Client: Which surface does this minibinder cover on its target, a plasmid stabilization protein from Sphingomonadales?

Target sequence: MGYRIVVTPEARDQLDAIYDYIAYAATPDIARQFTDGIVDRLAMLTDYPRTGSPRHDLRPGLRTLAYRRRVTIAFMVEEAAVVVIGFYYGGQDFETMLRDEQS

Starting binder: SKNEVLRYLEEGLSNPGEAGKIFSKANDALQRIAARAGKEGKKRLAKFLHRVDPRLAKALVRARKKGQKSLARAIKKLRIEIQMLDQKITR

Modelled complex:
């Protein structure tokens, strides 16, 4: 049994923004390697969907997973899918942003 | 080109131990096609992606049956990359 990965349009945009930031701050090659590692981590969620930390305090069913201590991956585990709802780079107030989506 | 992508897909499926590297080249080719495509080219690319994904889904089932963990991982990663590209070009 494996879970589908679904990346929301908003999460997709956030991943692009992380790429753009790193490409500007360092190089496109470093940005590519970093974001490629994030996608590889998503592939692992199909086997281990309940990894990371539950954050029911922010949103019922929410889980977060840190990537290289620089990115928070926010996701929810549904019946047949892991739905990735956001990627938040280290300086972002991701907790407020996730609560805003609930309200 | 799309023919280049199809060749990488076939090569990766036939070479399980190298599938990750080979599929990375397939994704790079897809990104180049998307970057140069106009509106109509993006529509054609989206249709291509919709045809490719079911083939990868079947290949994943076969890889799991054969215990090919490395190939199964590479297929899953490529399917995520294809999903995200499809979202980008159809928005």

Consultant: Mainly through helix 4, it covers the target's strand from I5 to V7 and helical stretches around R12 and from D36 to T46. The structures are computed, and each outcome comes from comparing modelled interfaces, with nothing measured. Each trial alters the parent sequence, meaning the best binder so far.

Client: The first trial makes K77V in helix 4 and R91L at the binder's tail. What do they replace?

Consultant: K77 pairs with target D36 and rests against D40, while R91 pairs with target D13. Predicted binding is greatly reduced, with no reliable placement of the binder. Losing both salt bridges is a plausible cause.

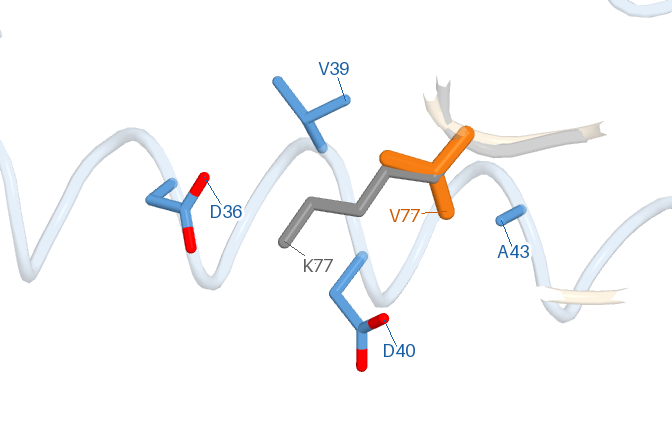
K77V overlaid on the parent's pose near target D36 and D40, with the old side chain gray, the new orange and target residues blue. Each close-up shows one of several predicted models, with close polar atoms joined by dashes; some don't hold up in repeat predictions, and the text doesn't count them.

Client: What about N3Y in helix 1, off the interface, with E81Q in helix 4, where the glutamate sits near target D36?

Consultant: Predicted binding is essentially unchanged, so neither swap is kept. Q81 hydrogen-bonds to D36, but relieving the charge repulsion apparently is not enough.

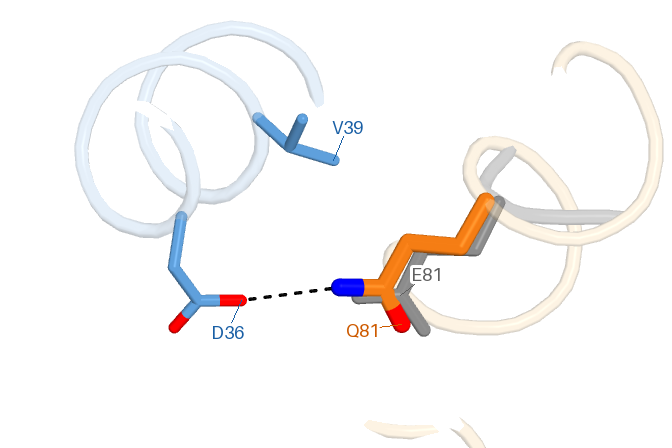
E81Q beside target D36 and V39.

Client: And R73Y with M84W, both in helix 4?

Consultant: R73 leans on target M44, and M84 nestles among target V7, R12 and L15. The variant is a far poorer predicted binder and lacks a dependable pose. Tryptophan may be too bulky there, though the tyrosine could contribute.

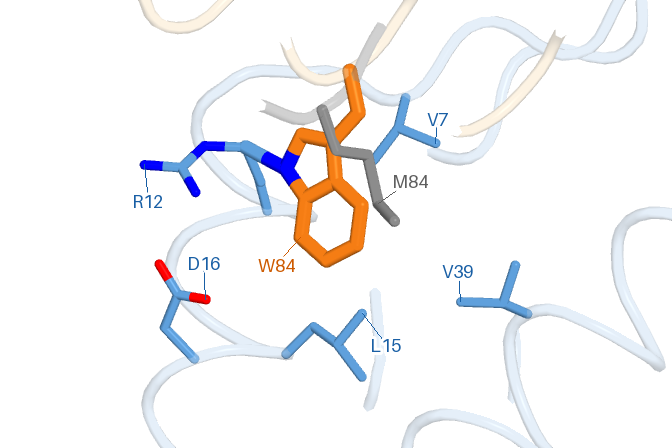
M84W among target V7, R12 and L15.

Client: In helix 4, Q83 hydrogen-bonds to the target backbone at I5 and V7, and Q87 at V7. How do Q83V and Q87Y fare?

Consultant: They underperform badly in silico, leaving the binder's position uncertain. Neither side chain has glutamine's amide, so the hold on the strand may suffer at either site.

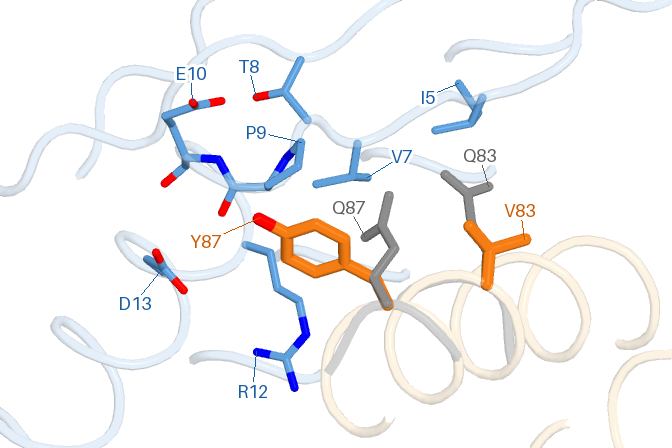
Q83V and Q87Y overlaid on the parent's pose near target I5, V7 and P9.

Client: Suppose Q87M comes with K76Y, also in helix 4?

Consultant: Q87 bonds to the strand, while K76 lies against target T46, hydrogen-bonds to it and pairs with D47. Predicted binding is sharply reduced, and no convincing complex emerges. Methionine's inability to make Q87's bond may matter, as may the ring's bulk.

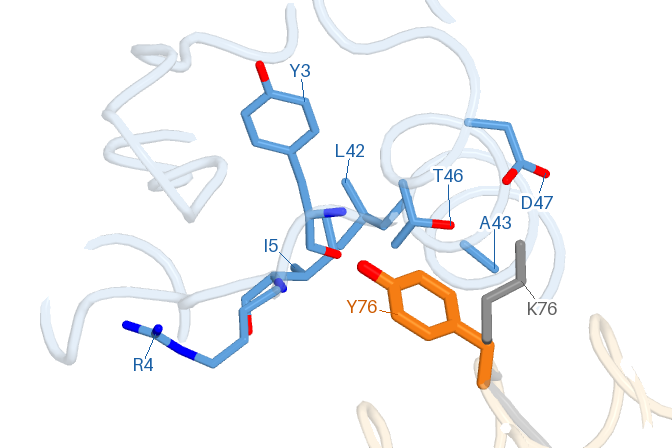
K76Y overlaid on the parent's pose near target T46 and D47.

Client: K77N with Q83V changes the lysine facing target D36 and D40 and a glutamine on the strand. What follows?

Consultant: A much poorer predicted binder, with no trustworthy pose. I suspect the lost positive charge, although valine is also a poor helix former.

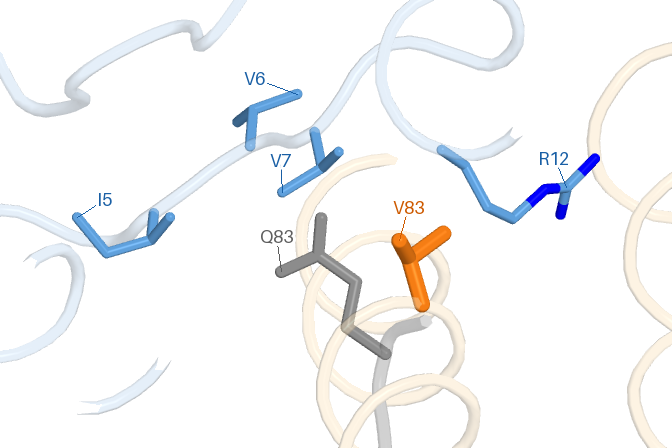
Q83V beside target I5, V6 and V7.

Client: What of R73H and E81Y, replacing the arginine on target M44 and the glutamate near target D36?

Consultant: This pair strongly outperforms in silico and becomes the parent sequence. H73 sits against target D40 and hydrogen-bonds to it, while Y81 bonds to target D36 and covers V39. Binder S24, R64 and K77 gain polar links to target R32, D47 and D40 respectively, though binder K76 and Q83 lose hydrogen bonds to T46 and I5. Both rings combine packing with hydrogen bonding, which probably suits this partly acidic, partly hydrophobic helix, but neither earns the credit alone.

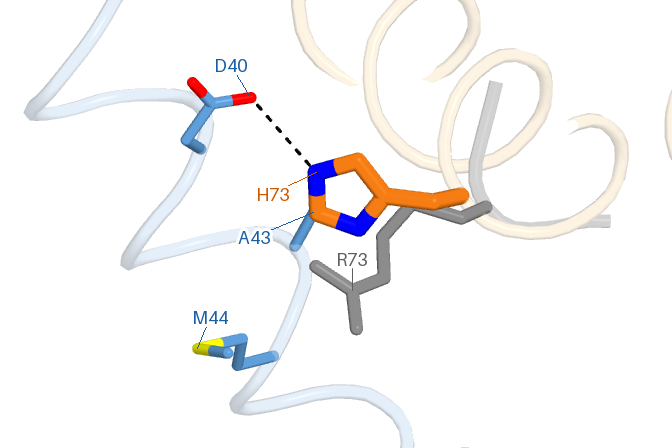
R73H beside target D40, A43 and M44.

Client: From that parent, H73Q and Y81Q replace the rings on target D40, D36 and V39. The result?

Consultant: Predicted binding is greatly reduced. Q73 bonds to D40's backbone, Q81 only grazes D36 and V39, and binder K77 loses its salt bridge to D36. Thinner packing may be responsible, though this trial cannot say at which position.

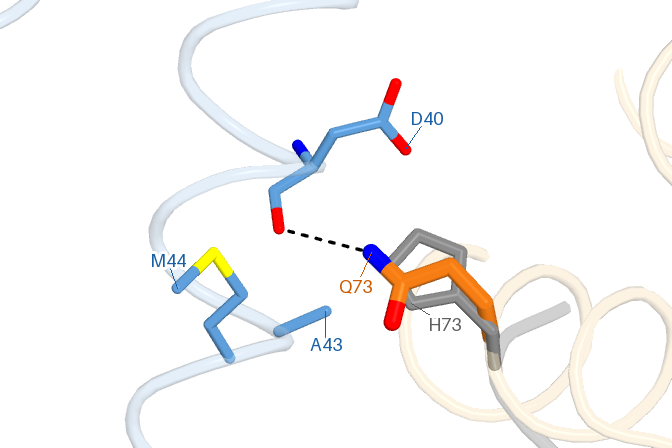
H73Q near target D40, A43 and M44.

Client: And K77Y with Y81D?

Consultant: K77 now bridges target D36 and D40, Y81 bonds to D36, and both touch V39. The variant underperforms severely in silico and cannot be placed reliably. Removing a positive charge and adding a negative one likely repels these aspartates.

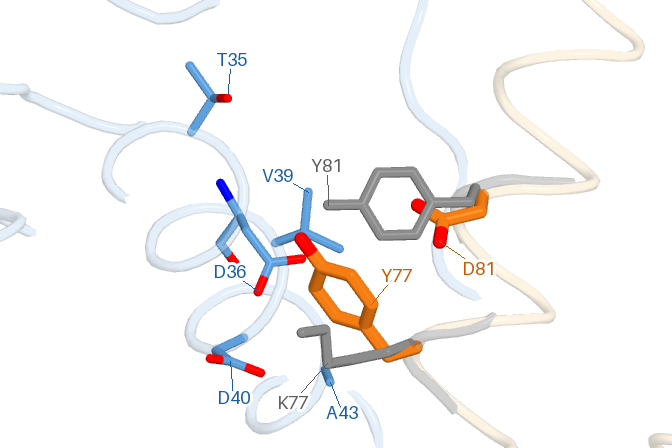
K77Y and Y81D overlaid on the parent's pose near target D36, V39 and D40.

Client: How about K76P and I80S in helix 4?

Consultant: K76 meets target T46 and D47, and I80 fills a hydrophobic patch of target I5, V39, L42 and A43. This is a far poorer predicted binder. Both new residues hardly reach the target. Serine is probably too small and polar for the patch, and proline may distort the helix.

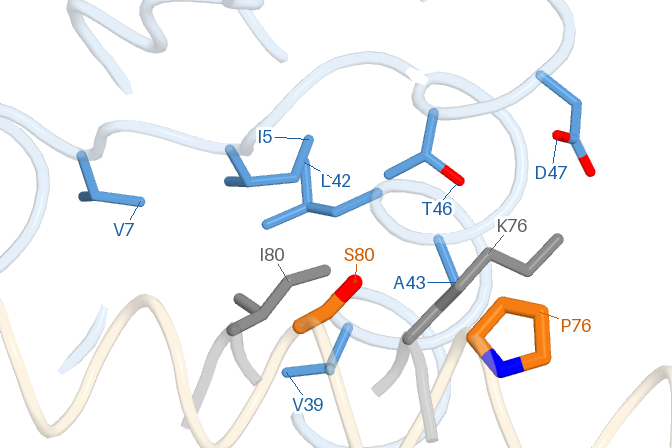
I80S and K76P facing target I5, V39, L42, A43 and T46.

Client: K76V and R91E replace that lysine and the arginine now touching target P9 and pairing with D13. What happens?

Consultant: Predicted binding is improved, and both swaps enter the parent sequence. V76 fits against target A43 and T46, while E91 pairs with target R12 despite lying near D13. Binder Q83 regains its bond to target I5, and binder R64 shifts from target D47 to T46. Compact packing, the new salt bridge or both could explain the gain.

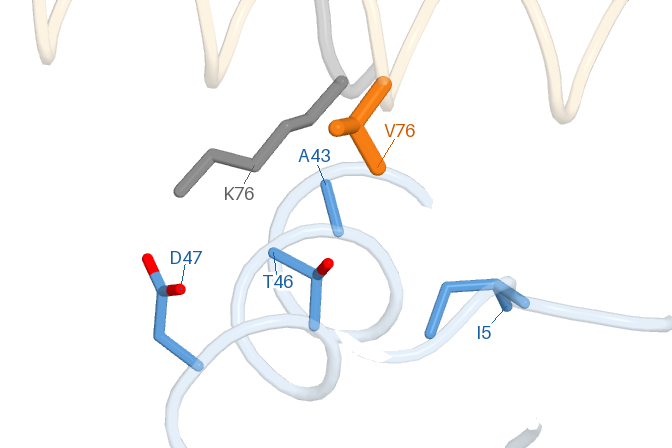
K76V beside target A43, T46 and D47.

Client: What about R64M in helix 3, with Q87H?

Consultant: R64 hydrogen-bonds to target T46. Q87 bonds to the target's V7 backbone and R12, and lies against P9. Predicted binding is sharply reduced. M64 touches target G2, and H87 stays against P9 and R12 but bonds to D13 instead. Binder M84 also loses contact with V7, so a loosened hold on the strand seems likely.

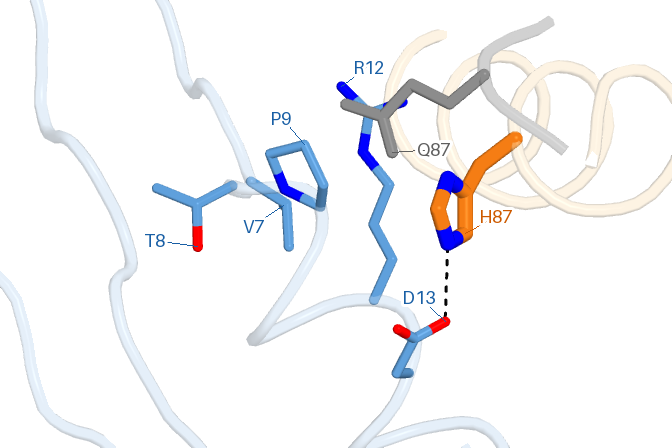
Q87H among target V7, P9, R12 and D13.

Client: I80E and Y81R alter the isoleucine in the hydrophobic patch and the tyrosine on target D36 and V39. How do they compare?

Consultant: They underperform by a wide margin in silico, with no credible docking. Burying glutamate's charge is the likeliest problem, although arginine's share is unknown.

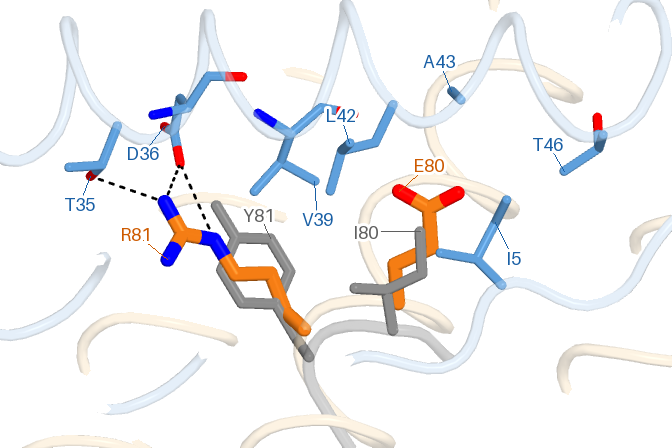
I80E and Y81R near target I5, D36, V39 and L42.

Client: And I80M in that patch, with Q87I at the site facing target V7, P9 and R12?

Consultant: That gives a poorer predicted binder. M80 keeps isoleucine's partners, but I87 retains only P9, and binder K88 loses a salt bridge to target D16. The contacts point toward the missing polar bonds, without clearing methionine.

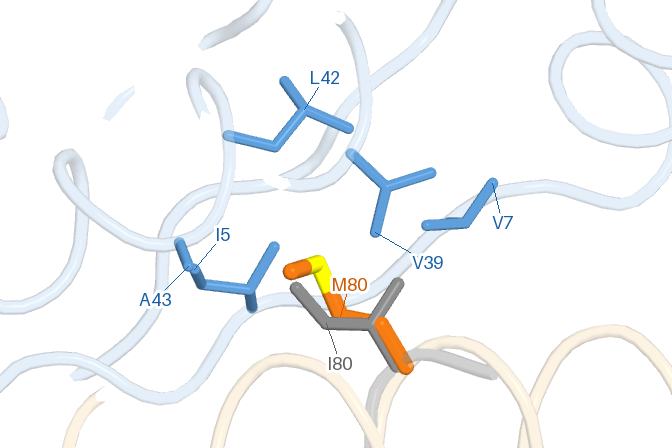
I80M against target I5, V39, L42 and A43.

Client: In helix 3, P54 has no lasting target contact and R64 bonds to target T46. What do P54S and R64K do?

Consultant: They leave predicted binding about the same, and the parent sequence stays. S54 remains off the interface, while K64 pairs with target D47, perhaps an even trade of polar contacts.

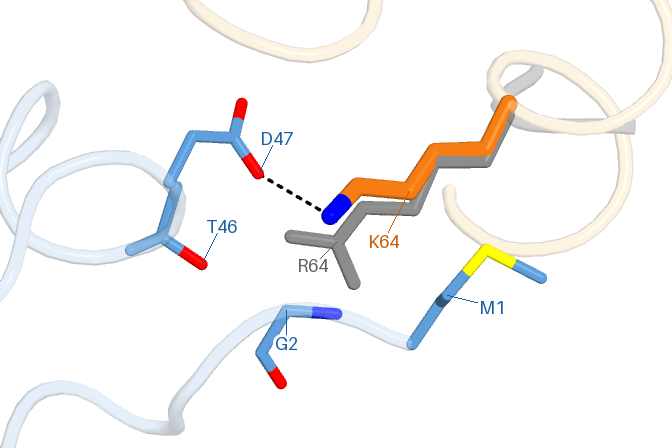
R64K near target T46 and D47.

Client: What if E40K, in the binder's helix 3 and clear of the target, accompanies Y81Q, removing the ring on target D36 and V39?

Consultant: Predicted binding is effectively unchanged, and neither swap is kept. K40 finds no steady partner, and Q81 just brushes D36 and V39. The tyrosine thus seems dispensable here, hinting that H73Q drove the earlier loss, albeit in a different parent.

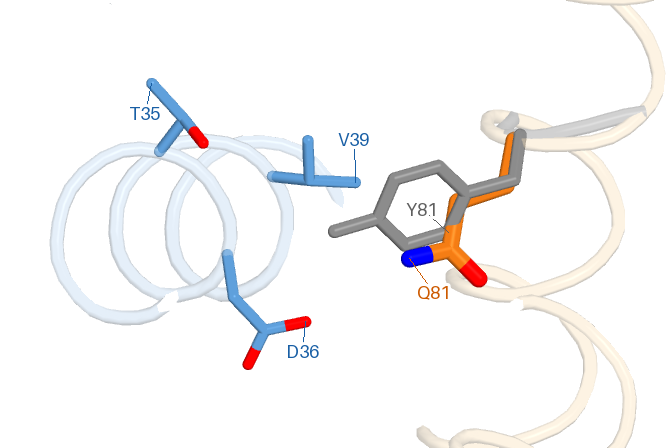
Y81Q beside target T35, D36 and V39.

Client: R64Y and Q83M change the residues bonding to target T46 and to the I5 and V7 backbone. With what effect?

Consultant: The variant roughly matches the parent in silico and is not carried forward. Y64 still bonds to T46, and M83 lies along target V6 and V7. Packing may compensate for Q83's hydrogen bonds.

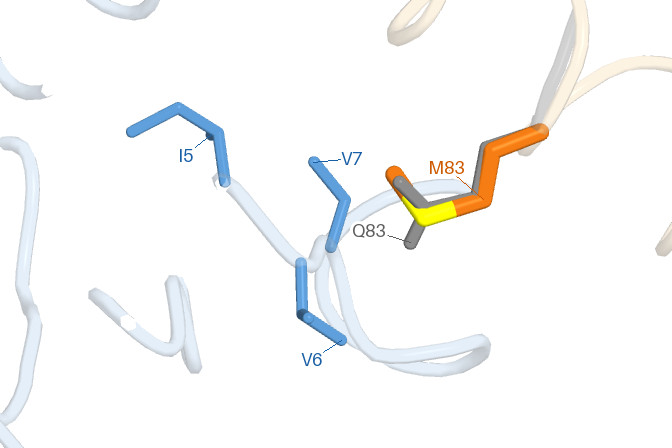
Q83M along target I5, V6 and V7.

Client: And Q83Y at that strand site, with M84Q replacing the methionine among target V7, R12 and L15?

Consultant: Predicted binding is reduced. Y83 rests on target V6 and V7, while Q84 keeps V7 and R12 but loses L15. Since similar packing by M83 is tolerated, the lost hydrophobic contact at 84 is the likelier cause.

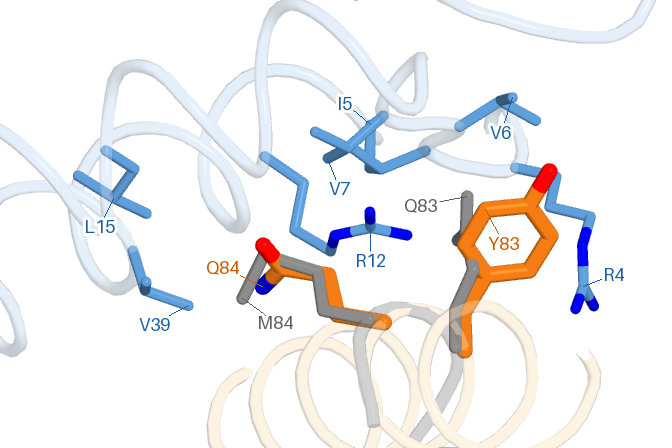
M84Q and Q83Y near target V6, V7, R12 and L15.

Client: Which design ranks highest overall?

Consultant: The one carrying R73H, K76V, E81Y and R91E. It far outperforms the start in silico, with a confidently modelled interface.

Its sequence: SKNEVLRYLEEGLSNPGEAGKIFSKANDALQRIAARAGKEGKKRLAKFLHRVDPRLAKALVRARKKGQKSLAHAIVKLRIYIQMLDQKITE

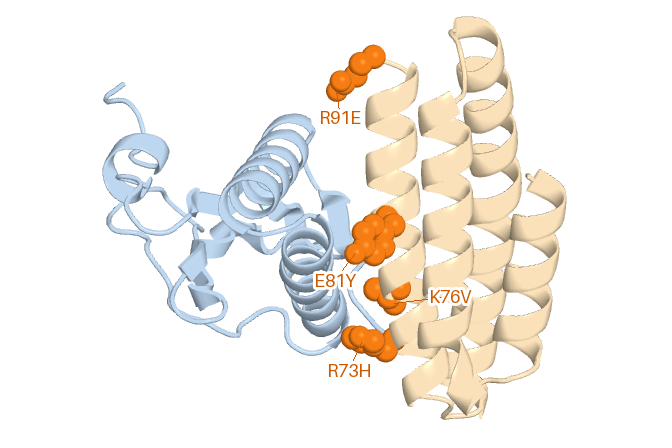
The final complex, with the target pale blue, the binder pale orange and side chains differing from the start as orange spheres.

Client: So what does this target want from a binder?

Consultant: The predictions favor a helix with a hydrophobic center: I80 on target I5, V39, L42 and A43, and M84 reaching target V7 and L15. Around it, they favor a positive K77 by target D36 and D40, and Q87's amide on the target's V7 backbone. Histidine at 73 facing target D40, compact valine at 76 and glutamate at 91 facing target R12 also feature, though paired swaps make individual credit an inference.

Binder positions 64, 81 and 83 look more flexible, accepting lysine or tyrosine at 64, glutamine at 81 and methionine at 83. The predictions argue against polar or charged residues at 80, tryptophan or glutamine at 84, proline within helix 4, and giving up K77's charge or Q87's backbone bond.